The starting design is a 69-residue minibinder for D-inositol-3-phosphate glycosyltransferase from Sulfuracidifex tepidarius, possibly a single domain of the enzyme. All structures and binding outcomes here are computed predictions, not measurements.

Target: MAEIYRASKVFLYTSKLEAFPLPPLEAMASGTAVVSTDNIGIREYGLHRYNCLLDTQHNEINLSRYTLELLNNEDFRLKLVRNGLSTVQKYSWNVIVENWMKMLEEITNDFNKNIRI

Starting design: SDAERARRQEQTLEFLAQLISFAFDLEKGVERITGNEDVDVEFSAIIRYDEEKVEILSVEAGFEIVDNN

The predicted pose of the binder on its target:
Amino acid sequence: MAEIYRASKVFLYTSKLEAFPLPPLEAMASGTAVVSTDNIGIREYGLHRYNCLLDTQHNEINLSRYTLELLNNEDFRLKLVRNGLSTVQKYSWNVIVENWMKMLEEITNDFNKNIRI
Amino acid sequence: SDAERARRQEQTLEFLAQLISFAFDLEKGVERITGNEDVDVEFSAIIRYDEEKVEILSVEAGFEIVDNN
């Protein structure tokens, strides 16, 4: 527990265009602060300066400065981490899997009805 | 010292910028090979700062050709 708080850890992600990028969400779930290009899809859950830092210009200097900002500012980094964990709860793997299983049950039930066995 | 700390932070910034620029250069390289198709390089790194030392814990990269039609 204390060792985690002493180490600065940042997940840096670059991508031009995504539909729904899972790697930054997984980083949030692991308690890691996120710096990313604004690849459109990340906006489904990412909000600049709330749970991540996003660079709309896809610029290596901007991304580097964001990364260094989080490495040097523990309070701000931990704020993003906590907000990221809260964000992930909306996309909890247990909730996602449960909804996925429920959807499969509906498809299976419809299939059984249609085959009339 | 403050001066030494500032110099190390500048070196860290330059290193990070070079790392990210490498990811962007991969996009350009693949575009040249494929003849002007848009390429998206997905790059990620986990970076740790411990006692003023930068550690790269992981680096991952992949790419795909993006259809702009």
């Amino acid at each position: 527990m204390a060792e985690i708080y002493r180490a600065s850890k940042v997940f840096l992600y670059t991508s031009k265009l995504e539909a729904f990028p899972l790697p930054p969400l997984e980083a949030m779930a692991s308690g890691t602060a996120v710096v990313s290009t604004d690849n459109i899809g990340i906006r489904e859950y990412g909000l600049h300066r709330y749970n991540c830092l996003l660079d709309t210009q896809h610029n290596e200097i901007n991304l580097s400065r964001y990364t260094l900002e989080l490495l040097n500012n523990e309070d701000f980094r931990l704020k993003l981490v906590r907000n990221g964990l809260s964000t992930v709860q909306k996309y909890s793997w247990n909730v996602i899997v449960e909804n996925w299983m429920k959807m499969l049950e509906e498809i299976t039930n419809d299939f059984n009805k249609n085959i009339r066995i | 010292s403050d001066a030494e700390r500032a110099r190390r932070q500048e070196q860290t910034l330059e290193f990070l910028a070079q790392l990210i620029s490498f990811a962007f250069d991969l996009e350009k390289g693949v575009e040249r090979i494929t003849g002007n198709e848009d390429v998206d390089v997905e790059f990620s790194a986990i970076i740790r700062y411990d006692e003023e030392k930068v550690e790269i814990l992981s680096v991952e990269a992949g790419f795909e050709i993006v259809d702009n039609n």

The binder's first strand pairs with a target strand through backbone hydrogen bonds, joining binder F43, A45 and I47 to target T14, L12 and V10. Its first helix lays L13, L16, I20 and F24 along target H58 through L68, and binder E31 forms a salt bridge with target K16. Each trial alters the working design, the best binder so far.

Trial 1. Binder E42, on the first strand, hydrogen-bonds to and packs against target Y13, near the like charge of target E18. What does E42F do?

Prediction: It is predicted to impair binding and is dropped. F42 still packs against Y13, but the hydrogen bond is gone, as are those from binder V39 and D40 to target K16 and S15. These bonds may be worth more than relief from charge repulsion.

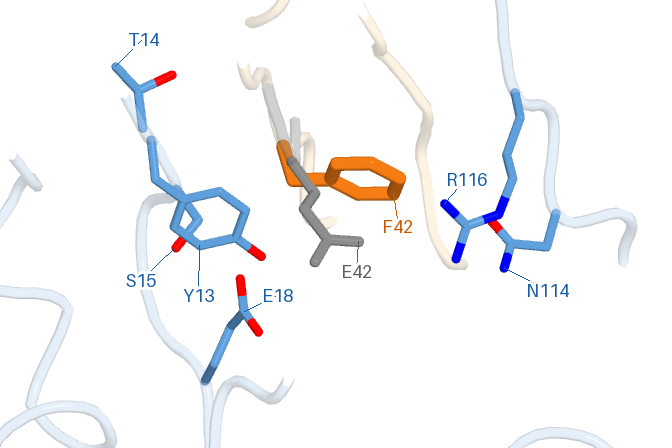
E42F near target Y13 and E18, with the old side chain gray, the new one orange and target residues blue. In every panel, a dashed line is a polar contact in that particular model; a bond that most other predictions lack is treated as absent in the text.

Trial 2. Binder F24 rests against target H58, N59 and E60, and S44 against target F11. How do F24V and S44H fare together?

Prediction: They are predicted to impair binding severely and are discarded. No reliable bound arrangement emerges. Valine may leave the ring's space unfilled, or histidine may crowd F11.

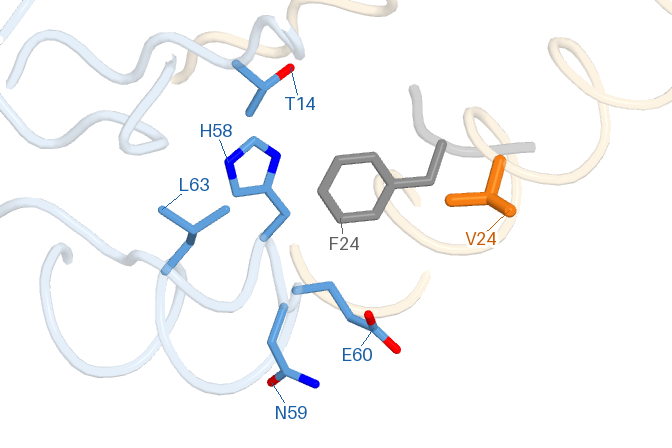
F24V, laid onto the earlier pose, with target H58, N59 and E60.

Trial 3. Binder L13 packs against target S64, R65 and L68, while E27 only grazes target K16. What follows from L13I with E27A?

Prediction: The pair is predicted to impair binding greatly and is set aside. The binder's position becomes uncertain. Isoleucine branches closer to the backbone and may suit this helix less well, but E27A could also contribute.

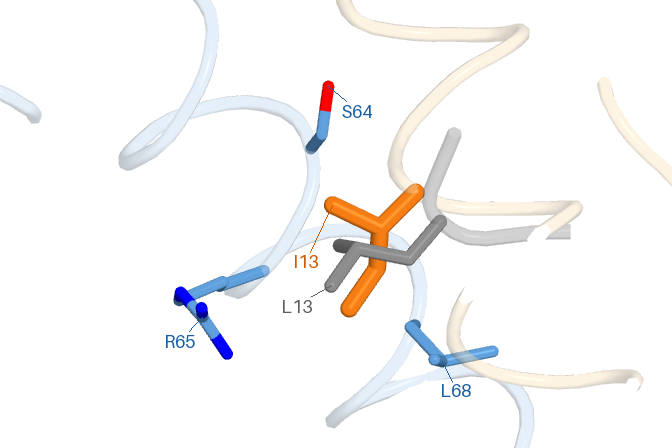
L13I with target S64, R65 and L68.

Trial 4. Binder L16 lies against target S64 and T67, with a backbone hydrogen bond to S64, and Y49 lies against target L71. What about L16Q with Y49Q?

Prediction: These changes are predicted to impair binding sharply and are not kept. The model cannot place the binder dependably. Both substitute a polar amide for a packing side chain, probably weakening hydrophobic contact.

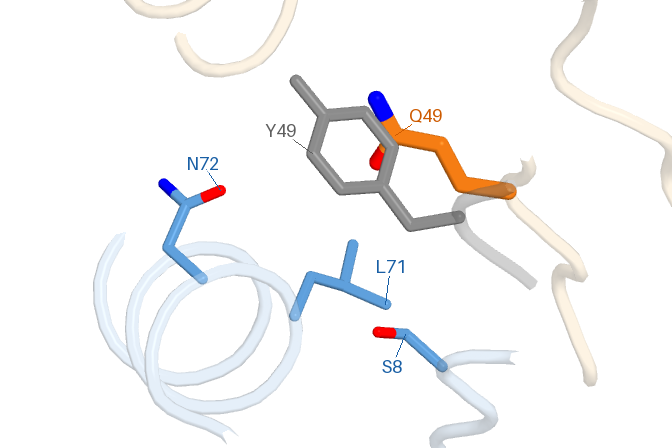
Y49Q, laid onto the earlier pose, with target S8, L71 and N72.

Trial 5. Binder Q9, in the first helix, brushes target L68 and N72. How does Q9L fare?

Prediction: It is predicted to impair binding severely and is dropped. No trustworthy complex results, which glutamine's faint contacts do not explain.

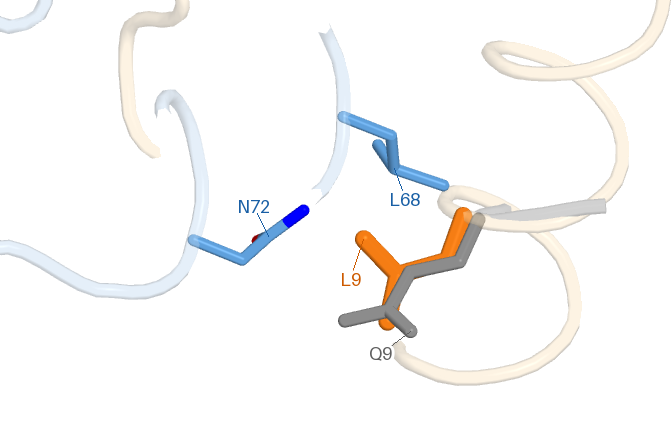
Q9L with target L68 and N72.

Trial 6. Binder V39 makes a backbone hydrogen bond to target K16, and L57, on the second strand, packs against target K9. What do V39A and L57A do?

Prediction: Together they are predicted to impair binding, so the working design stands. A39 keeps the bond, but A57 no longer reaches K9. Binder L13 also loses target L68, although I47 gains target T67. Smaller side chains may support the binder's sheet less well.

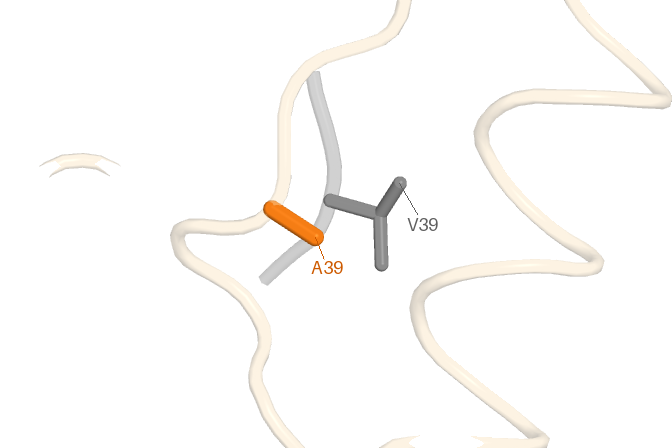
V39A, with no target residue close enough to draw.

Trial 7. Binder A17, in the first helix, has a backbone hydrogen bond to target S64, and loop residue E52 has no lasting target contact. What comes of A17I with E52D?

Prediction: The pair is predicted to improve binding and joins the working design. I17 keeps the bond and adds packing against target I61, while D52 stays out of contact. Binder E27 gains a hydrogen bond to target H58, and V39 loses its bond to target K16. The new hydrophobic contact is a plausible cause, though neither change is tried alone.

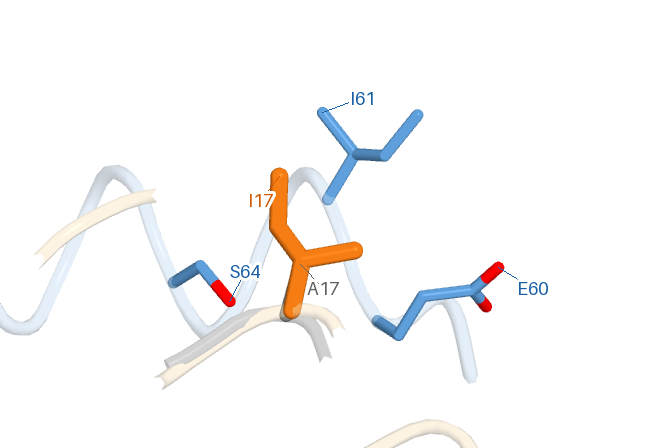
A17I with target E60, I61 and S64.

Trial 8. Binder L13 and L16 together cover target S64, R65, T67 and L68. What is the effect of L13Q with L16K?

Prediction: They are predicted to impair binding greatly and are discarded. No convincing placement is found. Polar groups probably suit this patch poorly, and lysine adds positive charge in the vicinity of target R65.

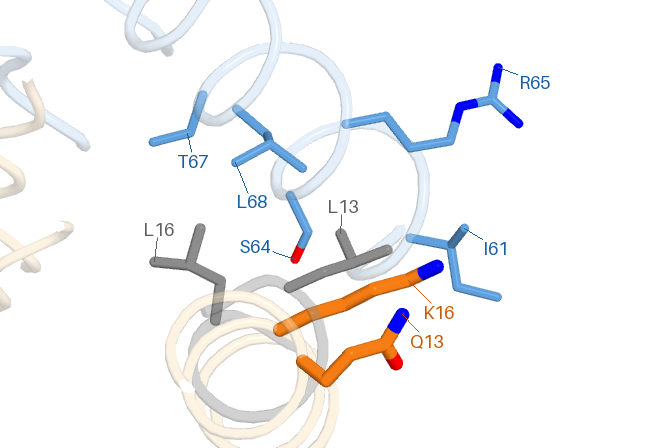
L13Q and L16K, laid onto the earlier pose, with target S64, R65, T67 and L68.

Trial 9. Binder L57 packs against target K9. What does L57F do?

Prediction: This single change is predicted to impair binding sharply and is dropped. F57 has no lasting target contact, and binder E27 loses its bond to target H58, though V39 and D40 gain contacts around target K16. Since alanine also loses K9, leucine's particular size and shape may matter.

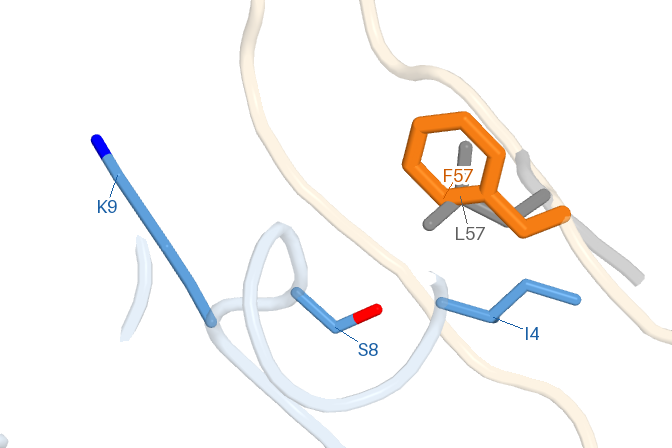
L57F with target I4, S8 and K9.

Trial 10. Binder E27 now packs against target K16 and hydrogen-bonds to target H58, while V66, on the second strand, makes no consistent target contact. How do E27Q and V66I fare?

Prediction: They are predicted to improve binding, and both are carried forward. Q27 only skims K16, and I66 stays clear of the target. Binder E37 gains a backbone hydrogen bond to K16, while I47 loses target L71. The contacts offer no clear explanation.

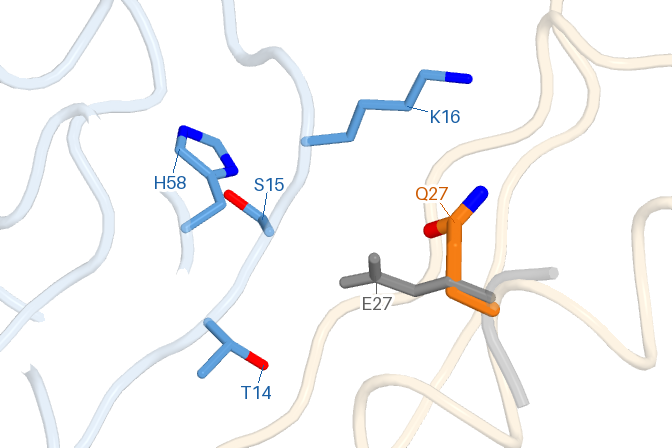
E27Q with target K16 and H58.

Trial 11. Binder V54 sits in a loop without regular target contact. What happens with V54P?

Prediction: It is predicted to improve binding greatly and enters the working design. P54 makes no regular contact either, but binder Q27 now packs against target K16 and I47 regains target L71, while R48 nears the like charge of target K9. Proline restricts the backbone and may hold the loop in a shape that seats the neighboring strand better.

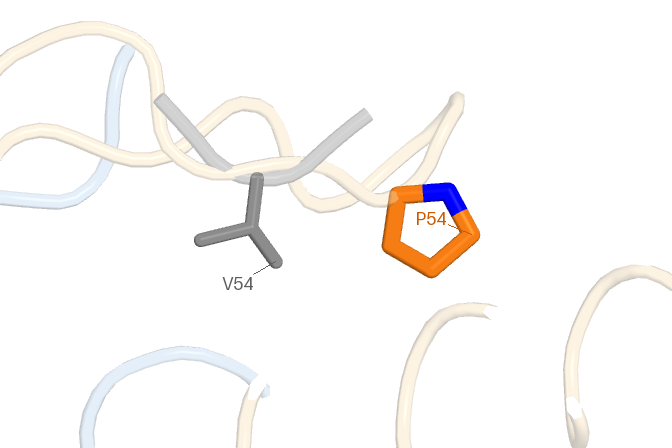
V54P, with no target residue close enough to draw.

Trial 12. Binder S21 lightly touches target E60, and loop residue E51 forms a salt bridge with target R77 near the like charge of target E74. What do S21T and E51V do?

Prediction: Predicted binding is about the same, and the pair is not kept. T21 still just touches E60. V51 trades the charged contacts for packing and a backbone hydrogen bond with target R6, so gains and losses may cancel.

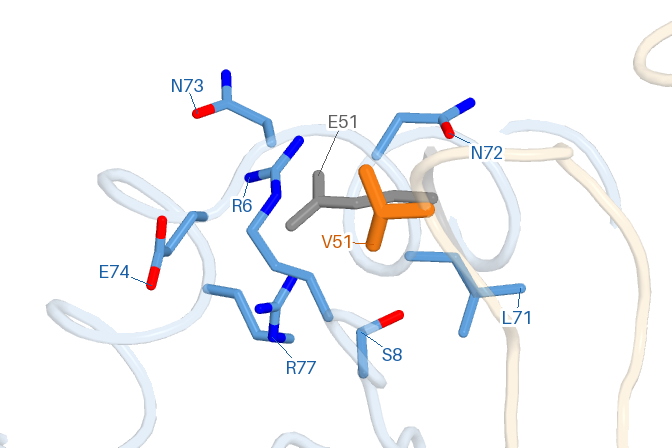
E51V with target R6, E74 and R77.

Trial 13. Binder Q18 has no lasting target contact, while I20 packs against target L12, E60, L63 and S64. What about Q18E with I20V?

Prediction: They leave predicted binding essentially level, and the working design stands. Binder E18 remains out of contact, and V20 keeps only E60 and L63. Binder L16 gains target L68, perhaps compensating.

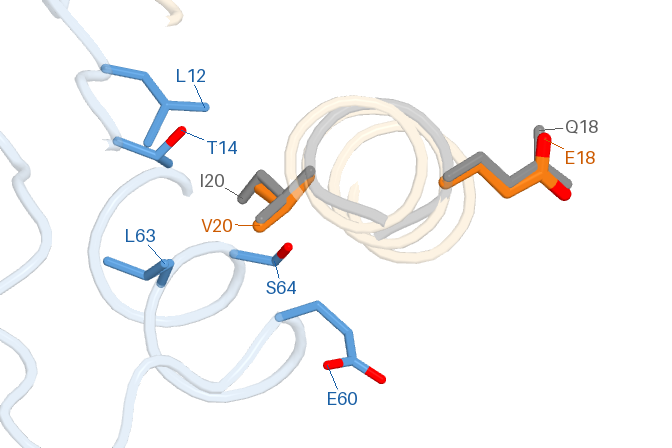
I20V and Q18E with target L12, E60, L63 and S64.

Trial 14. Binder T12 packs against target L68, and E31 forms its salt bridge with target K16. What follows from T12V with E31D?

Prediction: Little difference in binding is predicted, and neither is retained. V12 only grazes L68, but D31 preserves the salt bridge, suggesting that either acid can reach the lysine.

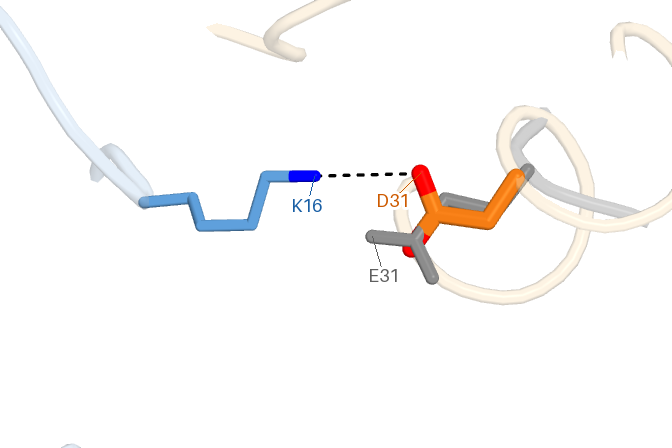
E31D with target K16.

Trial 15. Binder F24 now nestles among target T14, T37, H58, N59, E60 and L63. Binder I47 pairs its backbone with target V10 and packs against target L12 and L71. How do F24H and I47E fare?

Prediction: They are predicted to impair binding severely and are discarded. The complex cannot be modelled with confidence. Histidine is smaller and more polar than phenylalanine, and glutamate would put a charge against leucines, so either could be responsible.

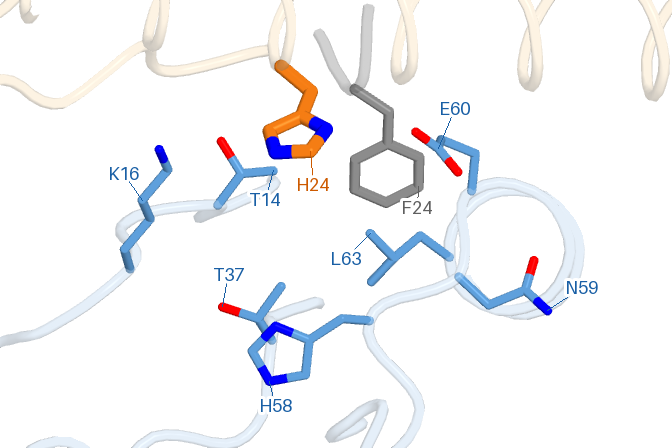
F24H with target T14, T37, H58 and L63.

Trial 16. Binder F43 pairs its backbone with target T14, and D50 brushes target Y5 and R6. What do F43H and D50M do?

Prediction: The pair is predicted to impair binding greatly and is dropped. H43 keeps the pairing and adds a hydrogen bond to T14, while M50 loses contact. Binder E42, I46 and Y49 lose packing against target E18, F11 and N72, respectively, hinting that the strand sits less snugly.

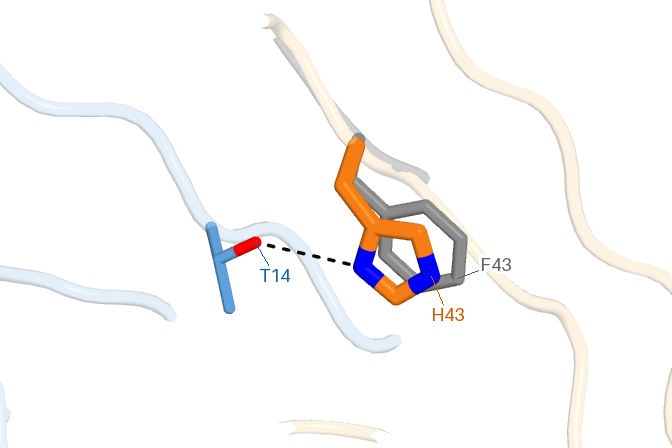
F43H with target T14.

The best design overall is that of trial 11, carrying A17I, E27Q, E52D, V54P and V66I. It is predicted to bind far better than the start, with a confidently modelled interface.

Final design: SDAERARRQEQTLEFLIQLISFAFDLQKGVERITGNEDVDVEFSAIIRYDEDKPEILSVEAGFEIIDNN

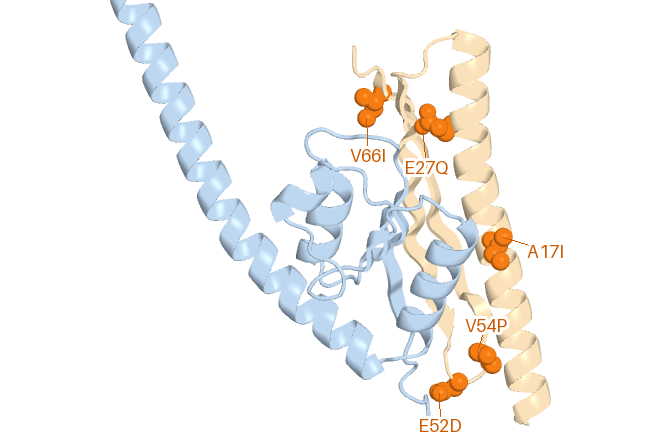
The final complex, with the target pale blue, the binder pale orange and side chains that differ from the start as orange spheres.

For this target, the predictions favor strand pairing through the backbones of binder F43, A45, I47 and Y49, with hydrophobic side chains along the adjacent target helix. That means leucines at binder 13 and 16, isoleucine at 17 against target I61, isoleucine or valine at 20, phenylalanine at 24, and I47 and Y49 against target L71. Evidence for these comes from paired changes, so individual contributions remain uncertain.

At the edges, they favor glutamate or aspartate at binder 31 for target K16, and a hydrogen-bonding side chain at 42 for target Y13. Single changes support glutamine at 9, leucine at 57 and especially proline at 54, despite their limited or absent target contact. The predictions argue against polar or charged replacements in the hydrophobic patch, and against phenylalanine at 42 or 57.